Client: My target is an acyl-CoA thioesterase from a Marinimicrobia bacterium. The site takes in its N-terminal strand and nearby helices and loops.

Target sequence: MISIDHSVRVIYGHTDMMGRVYYGRYFEYFESARAQFLRELGLPYGEIEESGVYIPVIESHCEYRQGATYDDLLTIRTMIRHVPKSRMKIEYDVLLRGDDTLVATGHTVHTFMNRQGSAVRPPKVLLSLLNSQLNSCE

Starting nanobody: QLQLVESGGGLVQAGGSLRLSCTASGSTGNMGWFRQGPGKEREFVAVILPDGDDSYYVDSVKGRFTISRDNAKNTLYLQMNSLKSEDTAVYYCAAWDKSGGRLWAYWGKGTRVTVSS

Computed backbone of the complex, before any changes:
Amino acid sequence: MISIDHSVRVIYGHTDMMGRVYYGRYFEYFESARAQFLRELGLPYGEIEESGVYIPVIESHCEYRQGATYDDLLTIRTMIRHVPKSRMKIEYDVLLRGDDTLVATGHTVHTFMNRQGSAVRPPKVLLSLLNSQLNSCE
Amino acid sequence: QLQLVESGGGLVQAGGSLRLSCTASGSTGNMGWFRQGPGKEREFVAVILPDGDDSYYVDSVKGRFTISRDNAKNTLYLQMNSLKSEDTAVYYCAAWDKSGGRLWAYWGKGTRVTVSS
Repeated sequence: MISIDHSVRVIYGHTDMMGRVYYGRYFEYFESARAQFLRELGLPYGEIEESGVYIPVIESHCEYRQGATYDDLLTIRTMIRHVPKSRMKIEYDVLLRGDDTLVATGHTVHTFMNRQGSAVRPPKVLLSLLNSQLNSCE
Repeated sequence: QLQLVESGGGLVQAGGSLRLSCTASGSTGNMGWFRQGPGKEREFVAVILPDGDDSYYVDSVKGRFTISRDNAKNTLYLQMNSLKSEDTAVYYCAAWDKSGGRLWAYWGKGTRVTVSS
């Protein structure tokens, strides 16, 4: 498993009438964390797309364990367990900073496609980096 | 714990060159360089795989910077050519955990590079 942590502070605009983070906001937190993960790999979305490869989300899932409120500091832990083939699954844990209380869990599933919408292989650099780390243990 | 120590930073005129070094206290997985310019967030610069055969760069440094490693000395290098004022930053050496776990688990304290116009 490979992981990275990304911090998000809850602002008033993220909360609903019950004073808790609106459930749909968690997918935006996942996106923010995923973008940072790719950036730290040296593969920001813009560079991948300039090369003619798109990585659309084809499935998203979130399970809500506890509400988060205004001014909470959240850790979004982004995790990859397997080197992608045709699809990439990314998993997320949302934790309260400090005691690591689990706020939410989820995942996204992505495909790789060209500008014409046809399936393509994952970017070579992504495969090389993930293989060097995920397959070096076994 | 794995330790990373950078060296080779300094003041250089635009168009000039510098070579940064980073010595690791043991063997590592992927190794790389990050930088943090004044008032900016830390950004990725380059990564090199353990065998030294594959390397990847952020677009802004492609063709100007070369990452390399000497595994016998546990040393990572960054050759920086055609330096620009926007390359002014503290440069950090970083390494992945050898076997699964957190990306960029180990960090050096950084070495300062200043590019004067």

Consultant: Every structure and binding effect here is computed, not measured. Numbering runs sequentially along each chain, and each mutant is compared with the template, the best design so far.

Client: After Leu103→Phe, does binding go down?

Consultant: Yes, predicted binding drops sharply. Leu103 nestles against target Ile2, Phe37 and Leu41 and pairs its backbone with target Ser3. The mutant has no reliable placement, so the ring may not fit this hydrophobic patch.

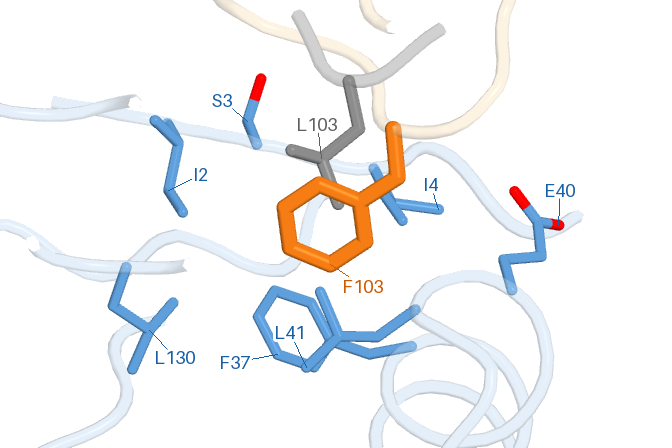
Leu103→Phe, old side chain gray and new orange, with target residues including Ile2, Ser3, Phe37 and Leu41 in blue. Throughout, dashed lines are the polar contacts of just the one model drawn; the text goes by what most predictions agree on, which may be fewer bonds.

Client: Does Asp97→Ser enhance binding?

Consultant: No, it reduces predicted binding. Asp97 only grazes target Gln133, so its contacts don't explain why the mutant lacks a convincing fit.

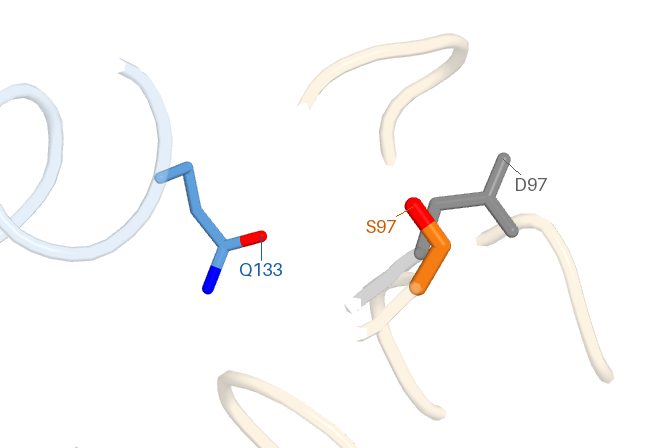
Asp97→Ser beside target Gln133.

Client: Should Asn30→Phe be considered a downgrade?

Consultant: Yes, a large predicted downgrade. Asn30 hydrogen-bonds to target Ser132. A phenyl ring cannot, which may be why the docking becomes uncertain.

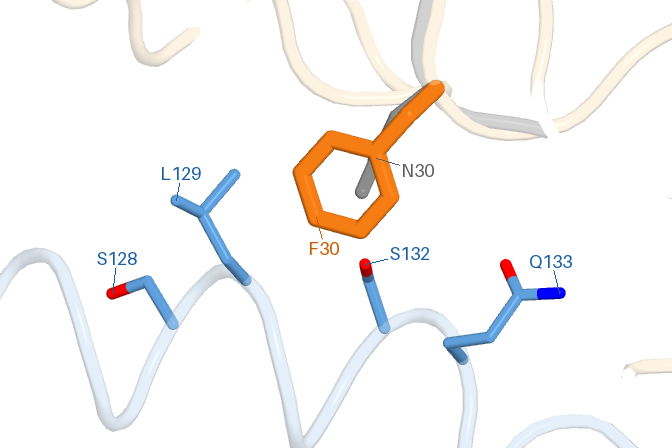
Asn30→Phe laid onto the template's pose, near target Leu129 and Ser132.

Client: What do Ser55→Thr, Trp96→Phe and Trp104→Arg together do to affinity?

Consultant: They greatly lower predicted affinity, leaving no dependable pose. Ser55 has no steady contact, but Trp96 rests on target Leu41, Leu129 and Gln133, while Trp104 lies against target Glu40 and hydrogen-bonds to its backbone. No single substitution can be blamed.

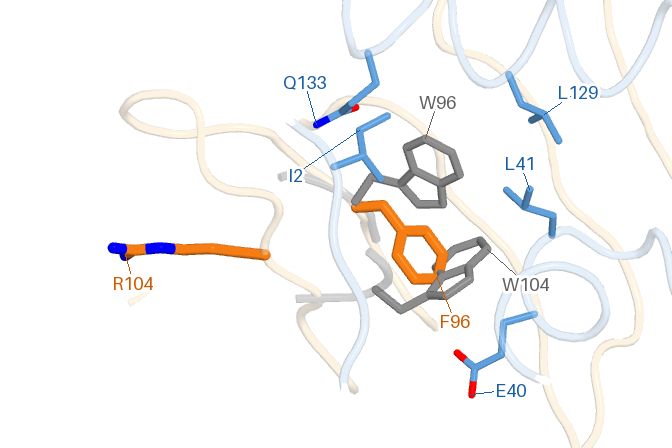
Trp96→Phe and Trp104→Arg laid onto the template's pose, near target Glu40, Leu41 and Leu129.

Client: Before I order Leu49→Val, does it hurt binding?

Consultant: No, it is predicted to help. Leu49 touches target Ser128, Leu129 and Ser132; valine keeps only Ser128. However, binder Asn30 gains a hydrogen bond to the target's Leu129 backbone, and binder Asp54 gains one to target Ser128, so the neighbours may settle better against this helix. This becomes the template.

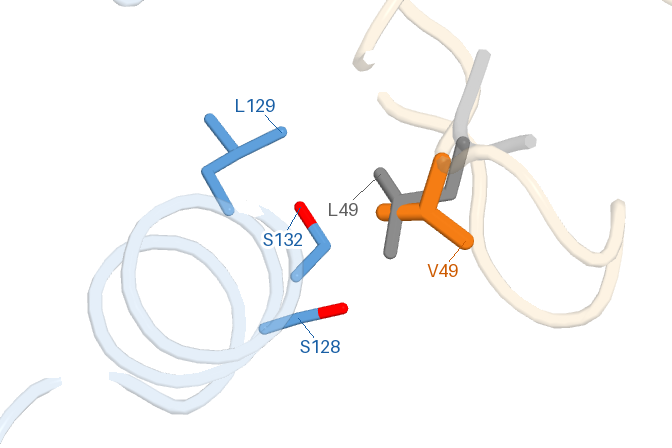
Leu49→Val with target Ser128, Leu129 and Ser132.

Client: Does binding fall after Gly101→Ser?

Consultant: Yes, it is expected to fall steeply. Gly101 makes backbone-to-backbone hydrogen bonds with target Met1 and Ser3. With serine, no clear pose emerges; the pairing may need glycine's flexibility or small size.

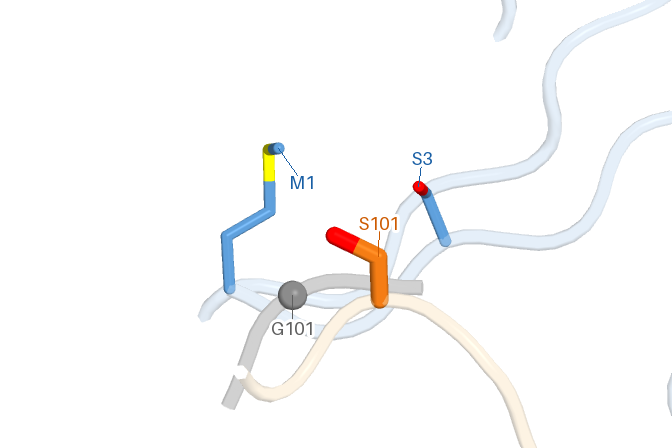
Gly101→Ser with target Met1 and Ser3.

Client: Is binding enhanced by Gly100→Phe, Gly101→Val and Arg102→Gly together?

Consultant: No, modelled binding is much reduced, with no trustworthy placement. Gly100 only brushes the target, but Gly101 pairs with its strand, and Arg102 forms a salt bridge with target Asp5, though near the like-charged target Arg77. Their effects can't be separated.

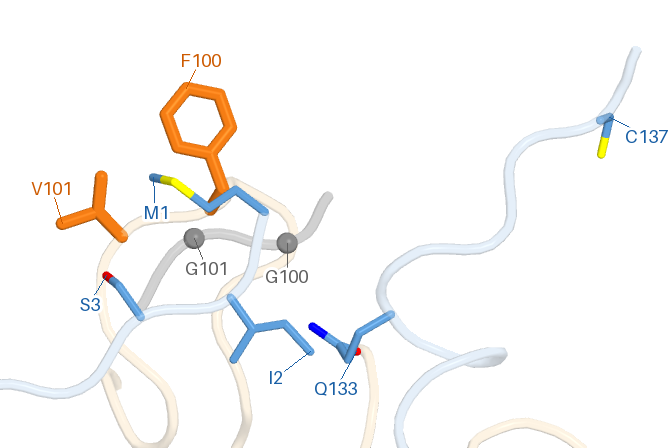
Gly100→Phe and Gly101→Val with target Met1, Ser3, Gln133 and Cys137.

Client: Is the mutant with Asp97→His, Ser99→Asn and Leu103→Asn a downgrade?

Consultant: Yes, a severe one in the predictions, with no settled pose. In the template, Asp97's backbone hydrogen-bonds to target Gln133, and Ser99 hardly reaches the target. Putting a polar amide in Leu103's hydrophobic seat is a plausible cause, but it isn't isolated.

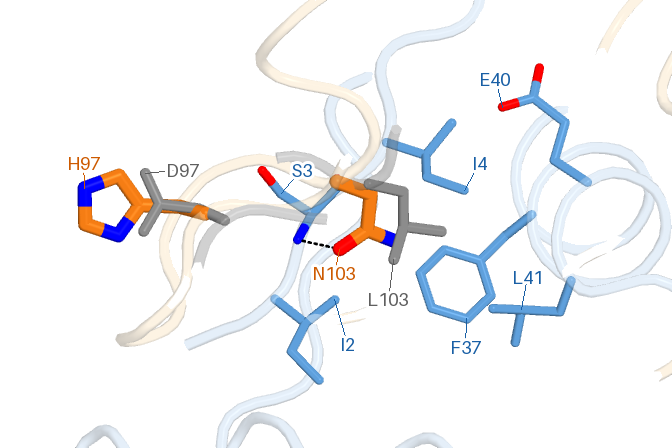
Leu103→Asn and Asp97→His with target Ile2, Phe37 and Leu41.

Client: What does Trp96→Phe alone do to affinity?

Consultant: It lowers computed affinity. The smaller ring keeps target Leu41 and Gln133 but loses Ile2 and Leu129, suggesting that tryptophan's breadth is needed to span them. Binder Tyr56 also leaves target Ser128, and binder Arg102 loses its salt bridge.

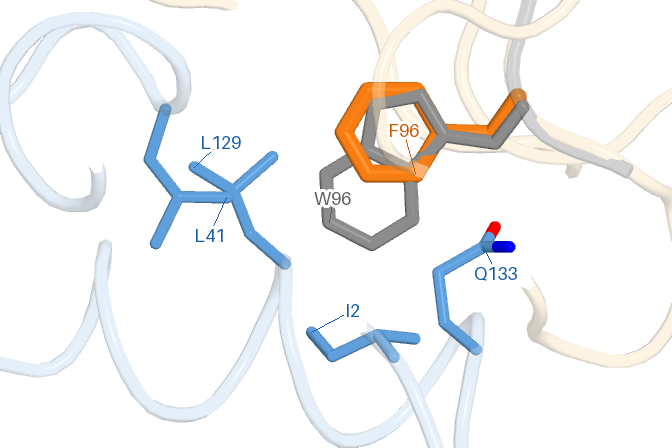
Trp96→Phe with target Ile2, Leu41, Leu129 and Gln133.

Client: Before Asn30→Gln, Val47→Leu and Asp97→Glu go on the order sheet, does that combination hurt?

Consultant: Yes, predicted binding suffers badly. Asn30 hydrogen-bonds to target Leu129 and Ser132, Val47 touches that leucine, and Asp97's backbone bonds to target Gln133. Each substitution adds a carbon, and the mutant has no credible fit, perhaps through crowding along this helix.

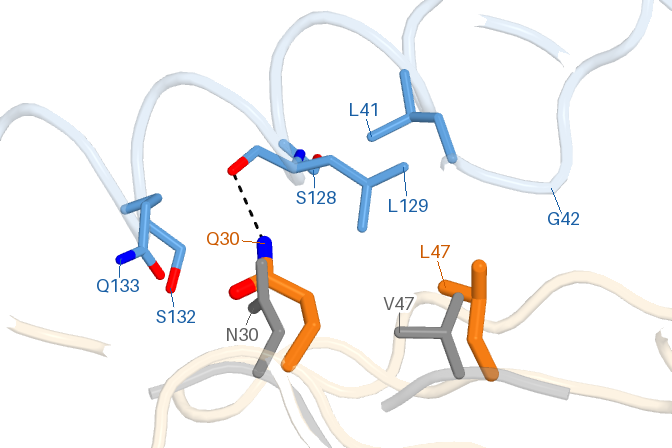
Asn30→Gln and Val47→Leu with target Leu129, Ser132 and Gln133.

Client: After Asn30→Met, does binding go down?

Consultant: Yes, far down in the predictions, and the placement is uncertain. Methionine lacks the amide that bonds to the target's Leu129 backbone and Ser132. As with phenylalanine, losing a short polar group probably matters.

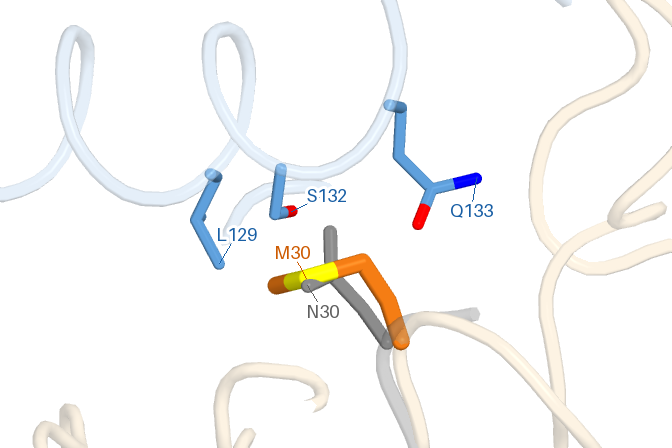
Asn30→Met laid onto the template's pose, near target Leu129, Ser132 and Gln133.

Client: Does Leu103→Tyr enhance binding?

Consultant: No, it greatly reduces expected binding. Leucine's fit against target Ile2, Phe37 and Leu41 gives way to an unresolved pose, again suggesting that aromatic rings are too bulky here.

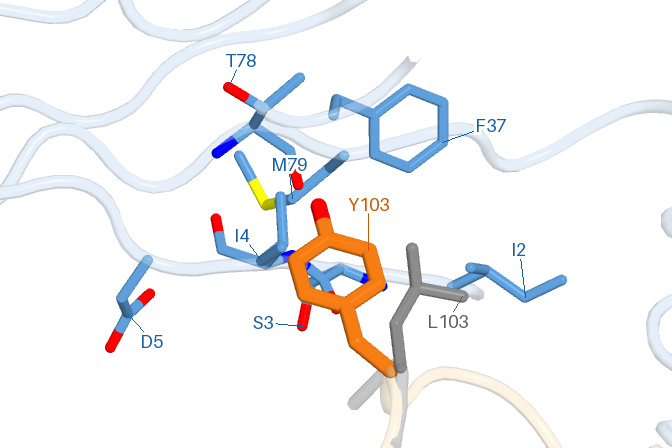
Leu103→Tyr laid onto the template's pose, near target Ile2, Ile4 and Phe37.

Client: Would Leu103→Asp count as a downgrade?

Consultant: Yes, a major computed downgrade, without a reliable pose. Aspartate is close to leucine in size, but burying its charge against the same hydrophobic residues is probably costly.

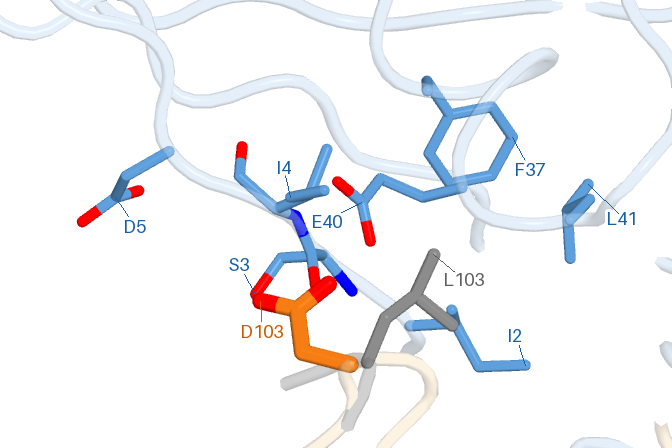
Leu103→Asp laid onto the template's pose, near target Ile2, Phe37 and Leu41.

Client: What does Asp54→Phe do to affinity?

Consultant: It raises predicted affinity. Aspartate's hydrogen bond to target Ser128 goes, but the ring lies across target Lys124, Val125 and Ser128; that longer reach may be the benefit. Among other rearrangements, binder Tyr56 trades target Ser128 for Leu43, and binder Lys98 gains a salt bridge with target Glu138. The template now carries Val49 and Phe54.

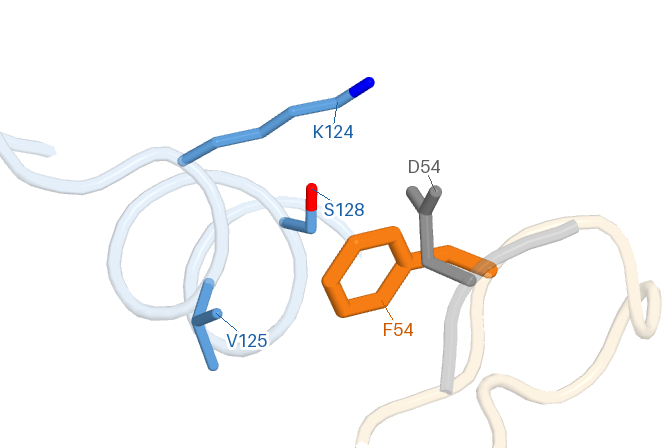
Asp54→Phe with target Lys124, Val125 and Ser128.

Client: Does binding drop after Gly101→Asn?

Consultant: Yes, modelled binding drops heavily. Asparagine's backbone still bonds to target Ser3, but glycine's backbone-to-backbone pairing is gone, as is binder Lys98's salt bridge. A side chain here may distort the loop.

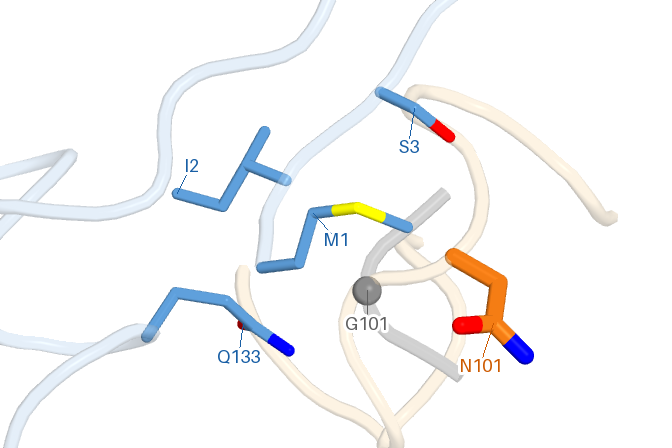
Gly101→Asn with target Met1, Ile2, Ser3 and Gln133.

Client: Do Val49→Tyr, Phe54→Arg and Tyr56→Phe together enhance binding?

Consultant: Yes, they enhance predicted binding, and the pose shifts. Val49 touches target Ser132, whereas Tyr49 meets target Leu129 and hydrogen-bonds to the target's Leu41 backbone. Arg54 keeps target Val125, swaps Lys124 and Ser128 for Leu43, and forms a salt bridge with target Glu47. Position 56 moves from target Leu43 and Val125 to Arg39, Gly42 and Pro44.

Binder Glu41 also gains a salt bridge with target Arg97, while binder Asn30 loses both hydrogen bonds. Credit belongs to the set, and all three enter the template.

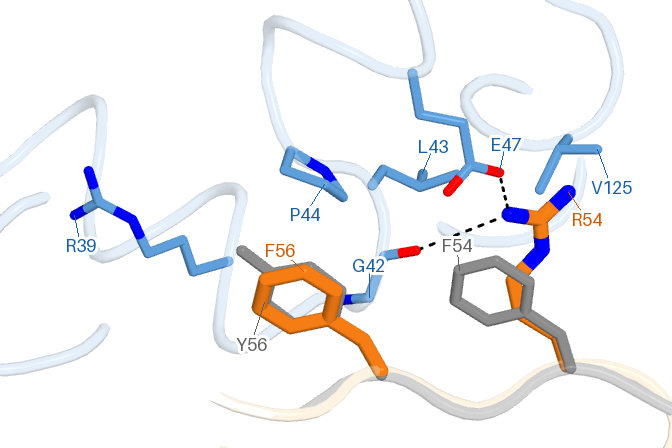
Tyr56→Phe and Phe54→Arg, the old binder laid onto the new pose, with target Arg39, Pro44, Glu47 and Val125.

Client: Is combining Arg54→Asp, Phe56→Tyr and Gly101→Ser a downgrade?

Consultant: Yes, a steep predicted downgrade, with no convincing docking. Asp54 would replace the salt bridge to target Glu47 with a like charge, and Tyr56 adds a hydroxyl to the ring lying on target Pro44. Gly101→Ser is harmful alone on an earlier template, so it might suffice.

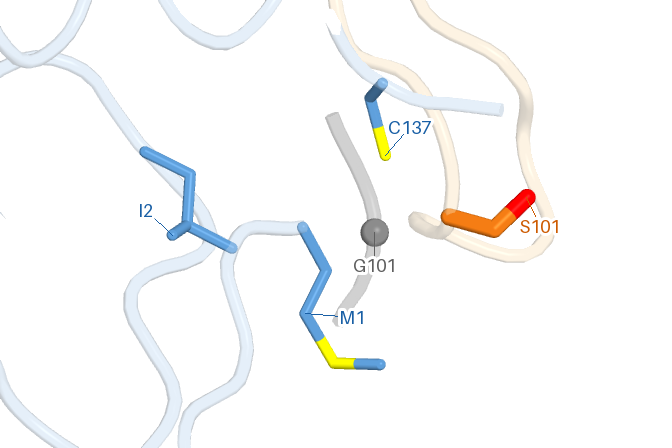
Gly101→Ser with target Met1, Ile2 and Cys137.

Client: Before I order Trp96→Pro, does it hurt binding?

Consultant: Yes, expected binding suffers greatly. Tryptophan covers target Leu41, Leu129 and Gln133, while proline merely skims Gln133. Binder Leu103 trades target Ile4 for Glu40, and a new hydrogen bond from binder Asn30 to target Gln133 apparently cannot compensate.

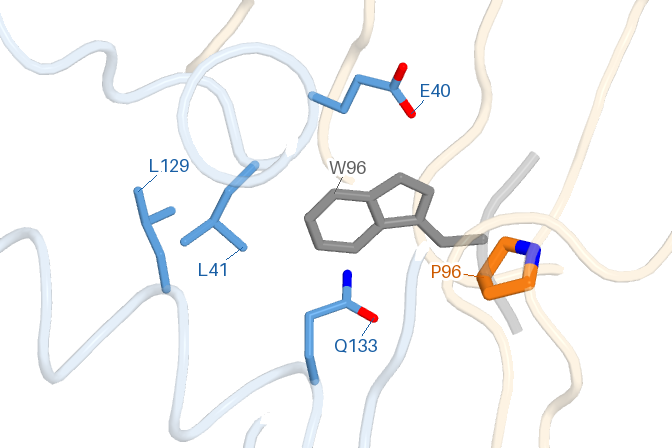
Trp96→Pro with target Glu40, Leu41, Leu129 and Gln133.

Client: Which design is best overall?

Consultant: The one carrying Leu49→Tyr, Asp54→Arg and Tyr56→Phe relative to the start. Its predicted binding is far better, and its interface is confidently modelled.

Its sequence: QLQLVESGGGLVQAGGSLRLSCTASGSTGNMGWFRQGPGKEREFVAVIYPDGDRSFYVDSVKGRFTISRDNAKNTLYLQMNSLKSEDTAVYYCAAWDKSGGRLWAYWGKGTRVTVSS

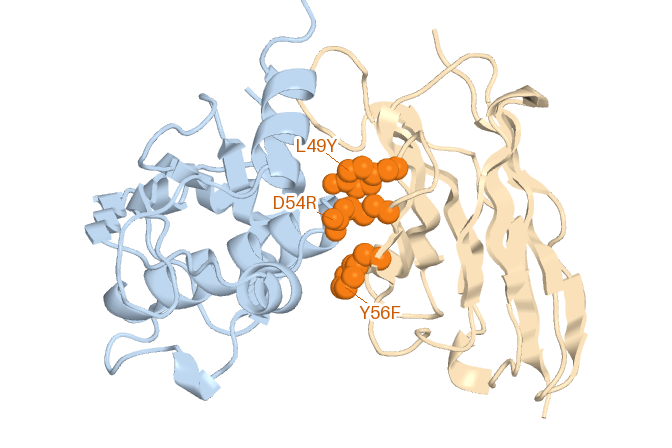
The whole final complex, target pale blue and binder pale orange, with side chains that differ from the start as orange spheres.

Client: What does this target want from a binder?

Consultant: The predictions favor a loop paired with the target's N-terminal strand: glycine at binder position 101, leucine at 103 against target Ile2 and Ile4, and between them Arg102, reaching target Asp5. They also favor tryptophan at 96, spanning target Leu41, Leu129 and Gln133. Binder Phe34, Phe44 and Trp104 gather around target Glu40, though none is tested alone.

Binder positions 49, 54 and 56 offer room for change. The favored set is a hydrogen-bonding aromatic at 49, a long positive side chain at 54 facing target Glu47, and a ring at 56 over target Pro44.

The predictions argue against side chains at 101, aromatic or charged replacements at 103, smaller residues at 96 and serine at 97. They also disfavor hydrophobic replacements for Asn30, at least in the earlier pose.